Minibinder design against an iron-sulfur cluster biosynthesis family protein

The target is an iron-sulfur cluster biosynthesis family protein from Paenibacillaceae.

Target sequence: MIKMEVSPLAARRLRDNLGNQPGVIKLYYDTEGCGCDGVNTLLIQSQKGQFDLPIDAGDLSFVVDQQHQIFYEDTLWLDAEENYPTFKLSGKSSTYSTNVQLRDMRQASAI

Starting binder sequence: HKKKFRMSDKEDREFFYYMLYLRQEYLKKGNVTPEGMKLLKRIFILMVNGGDKDEVYSLKDQFMEVINQ

A model of the two together, with the target as the first chain:
Amino acid sequence: MIKMEVSPLAARRLRDNLGNQPGVIKLYYDTEGCGCDGVNTLLIQSQKGQFDLPIDAGDLSFVVDQQHQIFYEDTLWLDAEENYPTFKLSGKSSTYSTNVQLRDMRQASAI
Amino acid sequence: HKKKFRMSDKEDREFFYYMLYLRQEYLKKGNVTPEGMKLLKRIFILMVNGGDKDEVYSLKDQFMEVINQ
Repeated sequence: MIKMEVSPLAARRLRDNLGNQPGVIKLYYDTEGCGCDGVNTLLIQSQKGQFDLPIDAGDLSFVVDQQHQIFYEDTLWLDAEENYPTFKLSGKSSTYSTNVQLRDMRQASAI
Repeated sequence: HKKKFRMSDKEDREFFYYMLYLRQEYLKKGNVTPEGMKLLKRIFILMVNGGDKDEVYSLKDQFMEVINQ
């Protein structure tokens, strides 16, 4: 199981974006762009997918697709800065990205 | 250096998906070992992080030796 060390500021931003709606935070390596490098991103989804595995992030509900799990070290750090809306994802031996975007994919409709 | 693994490169992208196929076949075979999984994990971490291609290919060769016994 991957362990995610989430900084206090990163955790606050994640909780703010989750709001009062149900949600999980998915670590996703996006390879769908034609001719583009892969991009690490965070997706907020209403529920975990069938093949999603848990990431140990304390009280935060983090998941990763079982096919993507092998892309990551056993321990990761997720950091944020006040002046930037994005996150930094790193491990012990690699800096995965300094510009991780958070996308809320939930259908937040009152209708 | 010019020898970094890039998902934007067609051959590197094809190699990445081929490695996903090899991983799937390895898991199905049922003789998975800690050594084999360590090699696969190292390979994928390098590919995702733009690591050295020669190291990726060397590790893939080692992985094939491990699974072919």

All structures and effects on binding described here are computed, so they are a prediction model's plausible guesses rather than measurements.

1. Arg23 to Tyr, applied to the binder's first helix, yields a predicted tighter binder. Arg23 lies against target Ile70 and hydrogen-bonds to the backbone of target Gln66. Tyr23 gives up that bond but keeps the Ile70 contact. Elsewhere, binder Gln24 now meets target Gln67, and binder Ser8 loses its packing against target Asp37. An aromatic ring may cover the nonpolar isoleucine better than a flexible, charged side chain does. The mutant becomes the running best.

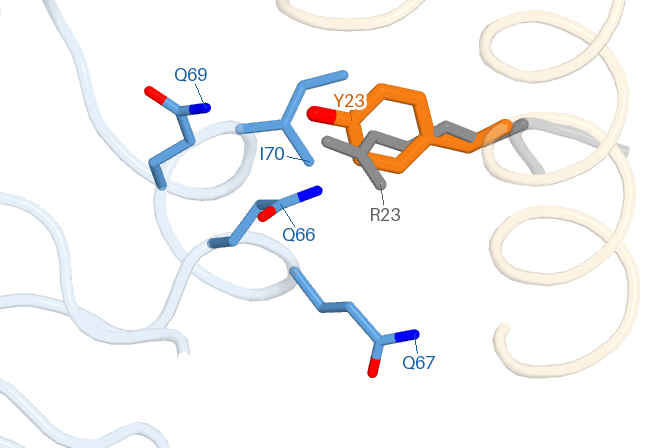
Binder Arg23 to Tyr, with the old side chain in gray, the new one in orange, and target Gln66, Gln67, Gln69 and Ile70 in blue. These views use one predicted model apiece and draw its polar contacts as dashes; the discussion ignores those that don't recur across predictions.

2. Leu20 to Met in the binder: predicted to be on par with the running best. Leu20, in the first helix, rests against target Phe71. Methionine keeps that contact and also reaches target Gln67. Either nonpolar side chain seems adequate beside the phenylalanine ring, and the extra reach brings no evident benefit. Leu20 stays.

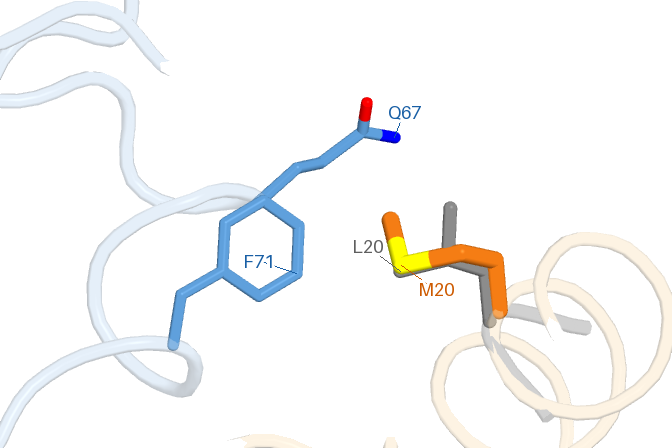
Binder Leu20 to Met, with target Gln67 and Phe71.

3. Mutant: Arg13 to Asp and Lys41 to Val; predicted classification: strongly affinity-reducing. In the running best, Arg13 of the first helix hydrogen-bonds to the backbone of target Thr31 and Cys36. Lys41 of the second helix lies along target Ile70 and Glu73, hydrogen-bonds to the backbone of Tyr72 and forms a salt bridge with Asp74. The mutant cannot be placed reliably on the target, so its contacts are unknown. Neither new side chain can donate those hydrogen bonds, and the shift toward negative charge probably suits this acidic surface poorly, but the two effects cannot be separated. Both edits are dropped.

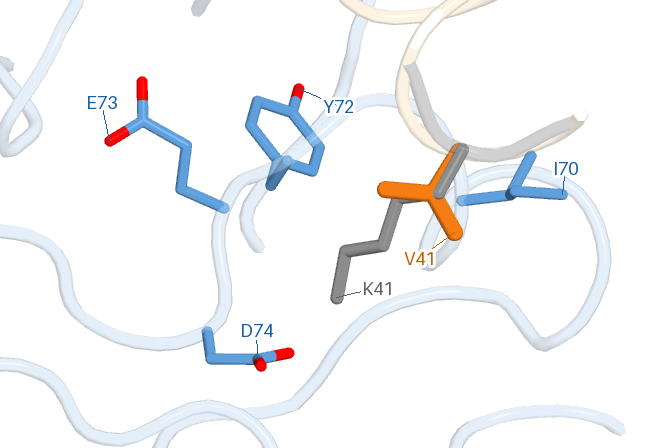
Binder Lys41 to Val, with the mutant laid onto the earlier design's pose beside target Ile70, Tyr72, Glu73 and Asp74.

4. Swapped into the running best, the Met7 to His change is predicted to impair binding. Met7, in the loop before the binder's first helix, touches target Thr31 and Asp37 and makes a backbone hydrogen bond to Asp37. Histidine keeps all of this and adds both packing and a hydrogen bond with target Tyr29, while binder Arg13 loses its bonds to the backbone of target Thr31 and Cys36. Contacts are thus both gained and lost, and they do not settle why the mutant fares worse. Met7 stays.

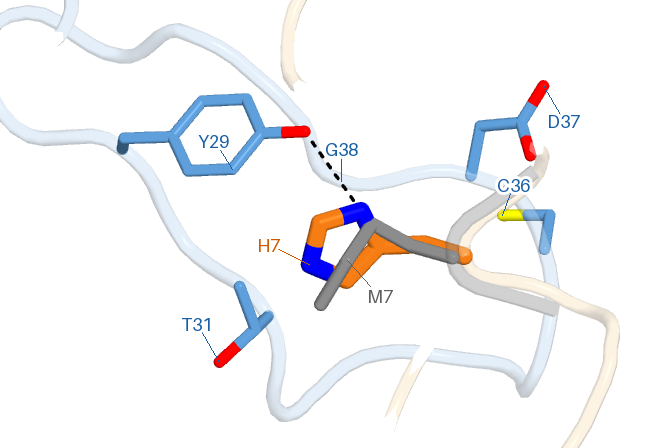
Binder Met7 to His, with target Tyr29, Thr31, Cys36, Asp37 and Gly38.

5. Val48 to Met, applied to the binder's second helix, is expected to yield a much looser binder. Val48 sits against the rings of target Tyr29 and Phe71. Methionine touches both and extends to target Tyr72, which loses its contact with binder Ile45. The site probably fits a compact side chain, with a longer one intruding on its neighbor's space. Touching more target residues is not the same as fitting better, and the edit is dropped.

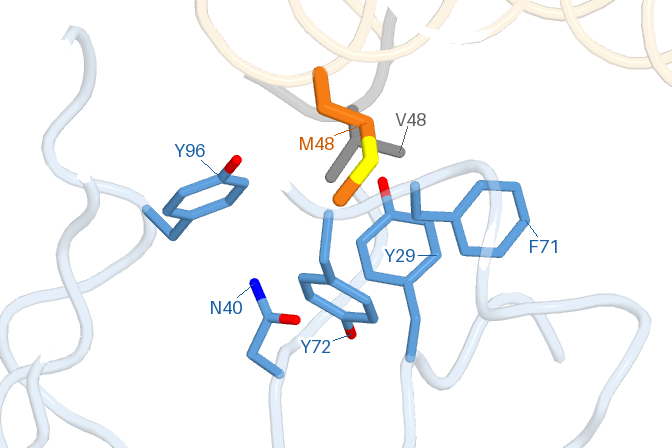
Binder Val48 to Met, with target Tyr29, Asn40, Phe71, Tyr72 and Tyr96.

6. Ser8 to Asp and Val48 to Tyr in the binder: predicted to bind far more poorly than the running best. Ser8, in the binder's loop, touches target Cys36 and hydrogen-bonds to target Asp37 through both backbone and side chain, while Val48 meets target Tyr29 and Phe71. No dependable arrangement emerges for the mutant complex. Aspartate may be repelled by Asp37, and tyrosine may be too bulky for the valine's place, as the methionine result suggests. Either or both could be responsible, and neither edit is kept.

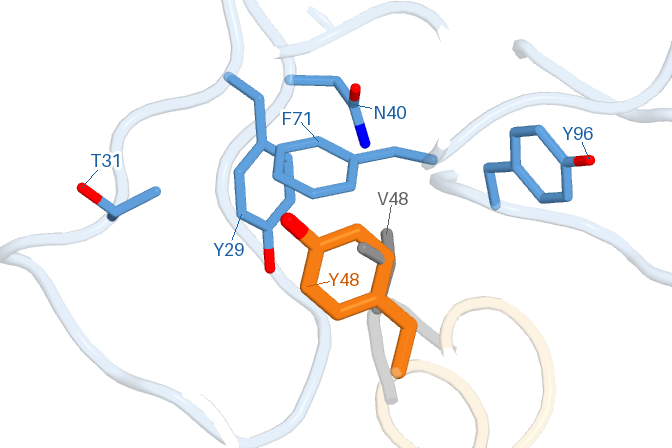
Binder Val48 to Tyr, with target Tyr29, Thr31, Asn40, Phe71 and Tyr96.

7. Mutant: Phe16 to Met; predicted classification: strongly affinity-reducing. Phe16, in the binder's first helix, lies against target Tyr29 and Phe71. Methionine keeps Phe71 but exchanges Tyr29 for target Thr31. Binder Met7 also loses its contact with Thr31 and its backbone bond to target Asp37, and binder Arg13 loses its bond to the Thr31 backbone. A broad, rigid ring seems to span the two target aromatics and support the neighboring contacts in a way that a flexible chain cannot. Phe16 stays.

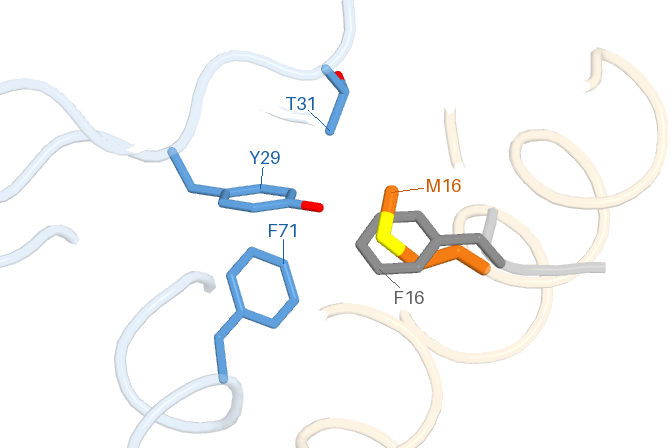
Binder Phe16 to Met, with target Tyr29, Thr31 and Phe71.

8. Swapped into the running best, the Arg13 to Val change weakens predicted binding. Arginine reaches from the binder's first helix to donate hydrogen bonds to the backbone of target Thr31 and Cys36. Valine is short, has no side-chain donor and makes no lasting contact with the target. Because this edit comes alone, it suggests that the arginine's hold on the target loop matters in its own right. Arg13 stays.

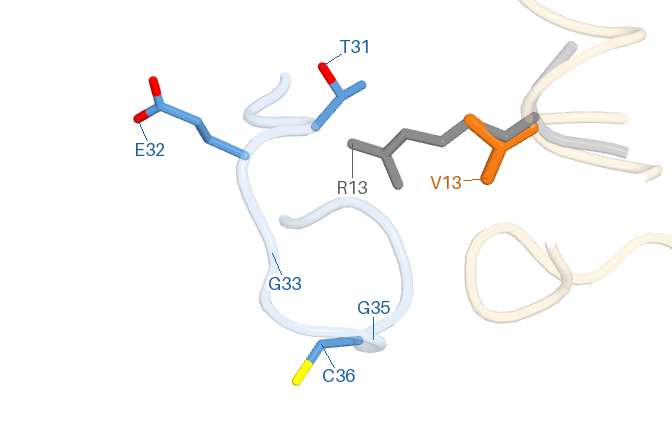
Binder Arg13 to Val, with target Thr31, Glu32, Gly33, Gly35 and Cys36.

9. Gln24 to Asp and Lys41 to Tyr, applied together, yield a binder predicted to be much looser. In the running best, Gln24 of the first helix touches target Gln67, and Lys41 engages target Ile70, Tyr72, Glu73 and Asp74. The mutant's position on the target is too uncertain for new contacts to be read. Tyrosine cannot replace the salt bridge to Asp74, and both mutants lacking Lys41 fare very badly, which points to a role for the lysine. Each carries a second edit, however, so that role is not isolated. Both edits are dropped.

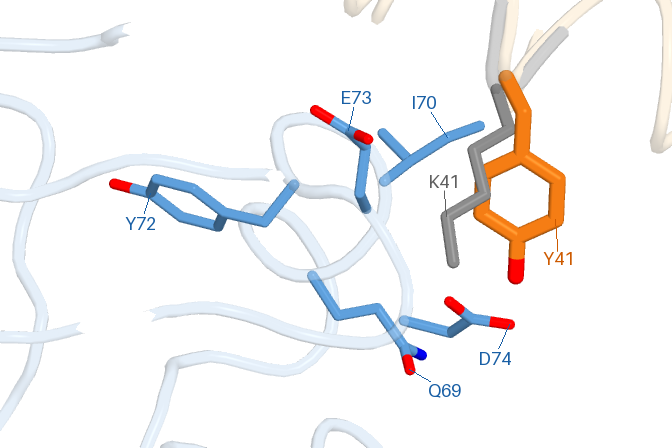
Binder Lys41 to Tyr, with target Gln69, Ile70, Tyr72, Glu73 and Asp74.

10. Phe44 to Ile in the binder: expected to be a far poorer binder than the running best. Phe44, in the second helix, presses against target Ile70 and Phe71, and isoleucine touches the same pair. The losses appear farther away, where binder Met7 leaves target Thr31 and binder Arg13 loses its bonds to the backbone of target Thr31 and Cys36. The smaller, branched side chain may fill the space less well and change how the whole binder sits. Phe44 stays.

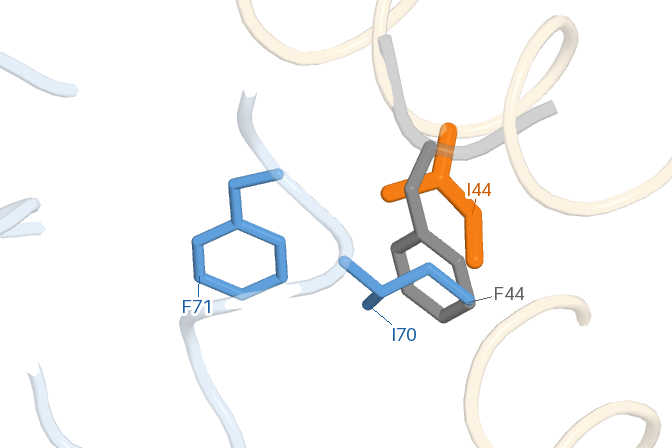
Binder Phe44 to Ile, with target Ile70 and Phe71.

11. Mutant: Leu40 to Gly and Asn49 to Trp; predicted classification: affinity-reducing. Both positions are in the binder's second helix. Glycine loses the leucine's contact with target Ile70. Where Asn49 touches target Ser94 and Tyr96, tryptophan also spreads over Tyr72, Leu89, Ser90, Thr95 and Ser97 and hydrogen-bonds to the Phe71 backbone. The binder's loop gains contacts too, including a salt bridge from Arg6 to target Asp37, but binder Leu20 and Gln24 part from target Phe71 and Gln67, respectively. Glycine may destabilize the helix, or the large ring may tip the first helix away from the target. The mutant cannot distinguish these explanations, and neither edit is kept.

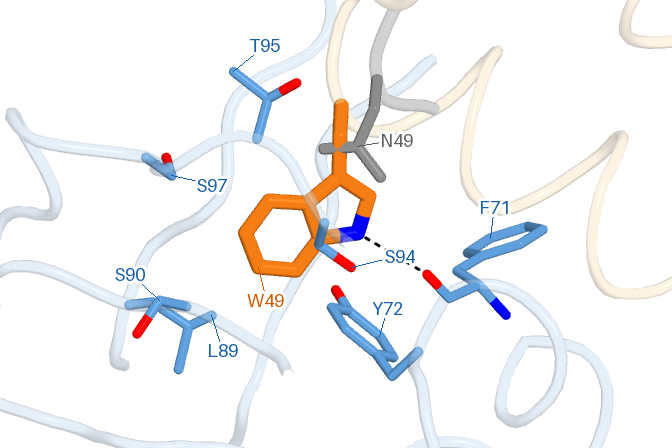
Binder Asn49 to Trp, with target Phe71, Tyr72, Leu89, Ser90, Ser94, Thr95 and Ser97.

12. Swapped into the running best, the Ser8 to Tyr and Tyr17 to Met changes are predicted to impair binding severely. In the binder's loop, Tyr8 lies against target Gly35 and Cys36 but lacks the serine's hydrogen bonds to target Asp37. In the first helix, Tyr17 hydrogen-bonds to target Thr31, whereas methionine finds no consistent partner. Binder Asn49 gains a bond to target Ser94, but binder Met7, Arg13 and Gln24 lose their links to target Thr31, Cys36 and Gln67, respectively. Each edit removes polar attachments to the same target loop, which plausibly explains their joint cost. Both are dropped.

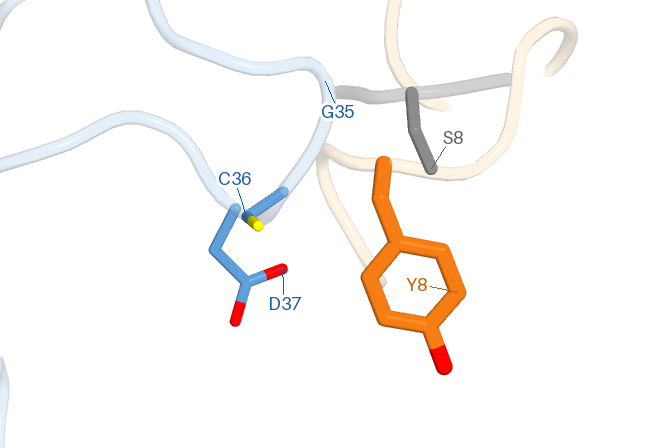
Binder Ser8 to Tyr, with target Gly35, Cys36 and Asp37.

13. Gln24 to Ser, applied to the first helix, yields a binder computed to be about equivalent to the running best. The shorter serine no longer reaches target Gln67, and binder Leu40 loses contact with target Ile70. Both contacts therefore appear to contribute little. With nothing gained, Gln24 stays.

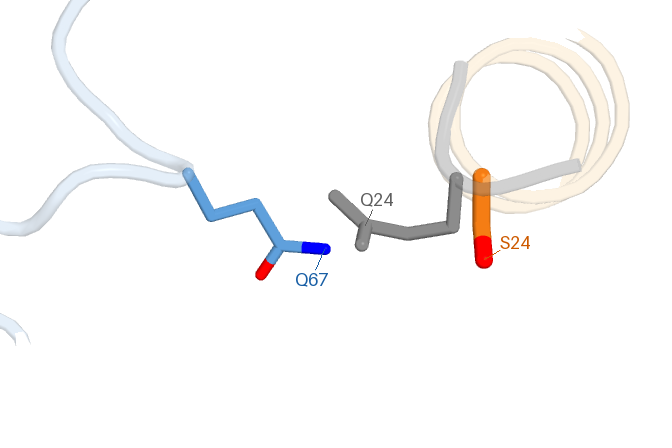
Binder Gln24 to Ser, with target Gln67.

14. Met7 to Glu in the binder: expected to be on par with the running best. Glutamate keeps the backbone bond to target Asp37 but gives up the methionine's packing against Thr31 and Asp37. It instead touches and hydrogen-bonds to target Tyr29 and bonds to the backbone of target Gly38, while bringing its negative charge close to that of Asp37. Binder Phe16 loses contact with Tyr29, and binder Arg13 loses its bonds to the target backbone. The new hydrogen bonds may offset these costs. The histidine mutant loses the same Arg13 bonds, so that loss alone does not decide the outcome. Met7 stays.

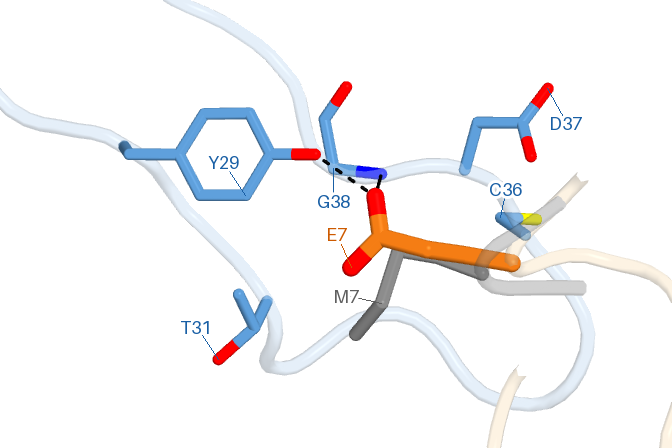
Binder Met7 to Glu, with target Tyr29, Thr31, Cys36, Asp37 and Gly38.

15. Mutant: Ser8 to Lys and Lys10 to Pro; predicted classification: affinity-enhancing. Binder Lys8 keeps the contact with target Cys36 and the backbone bond to target Asp37, and lies against Asp37 in place of the serine's side-chain hydrogen bond. A positive charge may suit that acidic neighbor, although no salt bridge is seen. Binder position 10 has no persistent contact with the target as either residue. It lies near the start of the first helix, where proline often fits well and could steady the adjoining loop. Neither edit can be credited alone, and both join Tyr23 in the new running best.

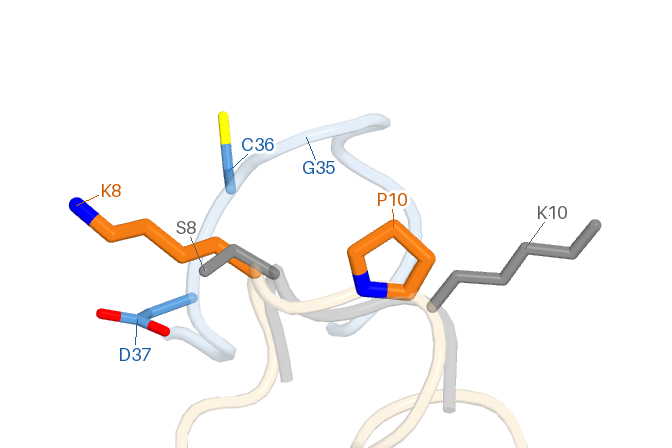
Binder Ser8 to Lys and Lys10 to Pro, with target Gly35, Cys36 and Asp37.

16. Swapped into the running best, the Tyr23 to Leu change is predicted to impair binding. In this design binder Tyr23 touches both Gln67 and Ile70 on the target helix, whereas leucine reaches only Ile70. Binder Lys41 loses its bond to the target Tyr72 backbone and its contact with Glu73, and binder Lys8 leaves target Cys36. New links from binder Val48 to target Tyr96 and from binder Asn49 to target Ser94 apparently do not compensate. Tyrosine outperforms both arginine and leucine here, suggesting that its ring offers more than nonpolar character alone. Tyr23 stays.

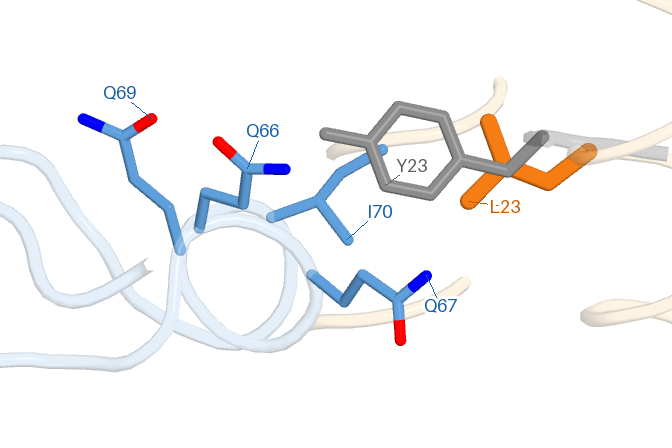
Binder Tyr23 to Leu, with target Gln66, Gln67, Gln69 and Ile70.

17. Leu27 to Lys, applied to the first helix, yields a binder predicted to roughly match the running best. Both side chains only graze target Gln66, and binder Val48 picks up a contact with target Tyr96. The position seems peripheral enough to accept either a nonpolar or a charged residue. The edit is not carried forward.

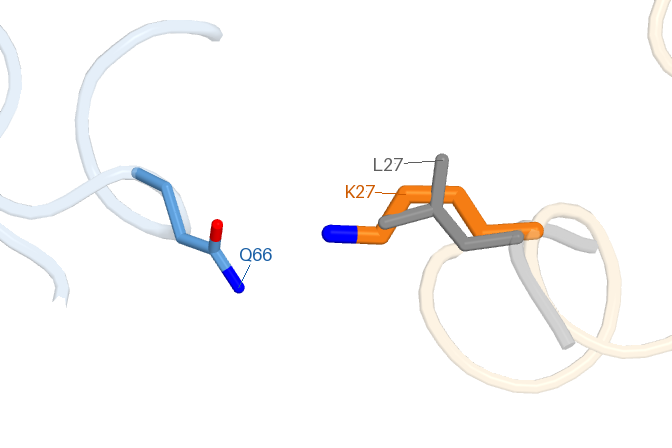
Binder Leu27 to Lys, with target Gln66.

The best design overall is mutant 15, which carries Ser8 to Lys, Lys10 to Pro and Arg23 to Tyr. It is predicted to bind far better than the starting binder, and its interface is modelled with confidence.

Final binder sequence: HKKKFRMKDPEDREFFYYMLYLYQEYLKKGNVTPEGMKLLKRIFILMVNGGDKDEVYSLKDQFMEVINQ

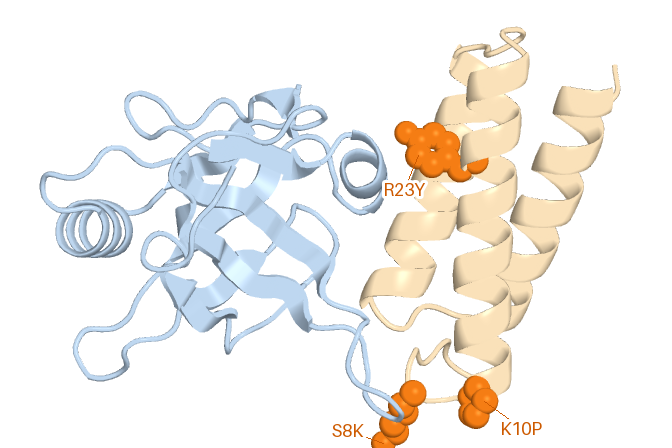
The whole final complex, with the target in pale blue, the binder in pale orange, and the changed binder side chains Lys8, Pro10 and Tyr23 as orange spheres.

The predictions favor a binder with a closely fitted nonpolar core over target Tyr29, Ile70 and Phe71. That means aromatic rings at binder Phe16 and Phe44 and a compact side chain at Val48, since even the nonpolar replacements tried at these positions carry large predicted costs. Beside this core, binder position 20 accepts leucine or methionine, and position 23 does best with tyrosine against the target helix.

Around the core, the predictions favor hydrogen-bond donors and positive charge facing the target's acidic loops. Binder Arg13 and Tyr17, with the backbone of positions 7 and 8, hold the target loop from Thr31 to Asp37, and Lys8 with Pro10 is favored as a pair. Binder Lys41 pairs with target Asp74, although the outcomes supporting Lys41 and Tyr17 come only from double mutants. Binder positions 24 and 27 tolerate the edits tried, and position 7 accepts glutamate but does worse with histidine. The changes to avoid are removing the core rings, enlarging Val48, shortening Arg13 and, less certainly, replacing Lys41 or Tyr17.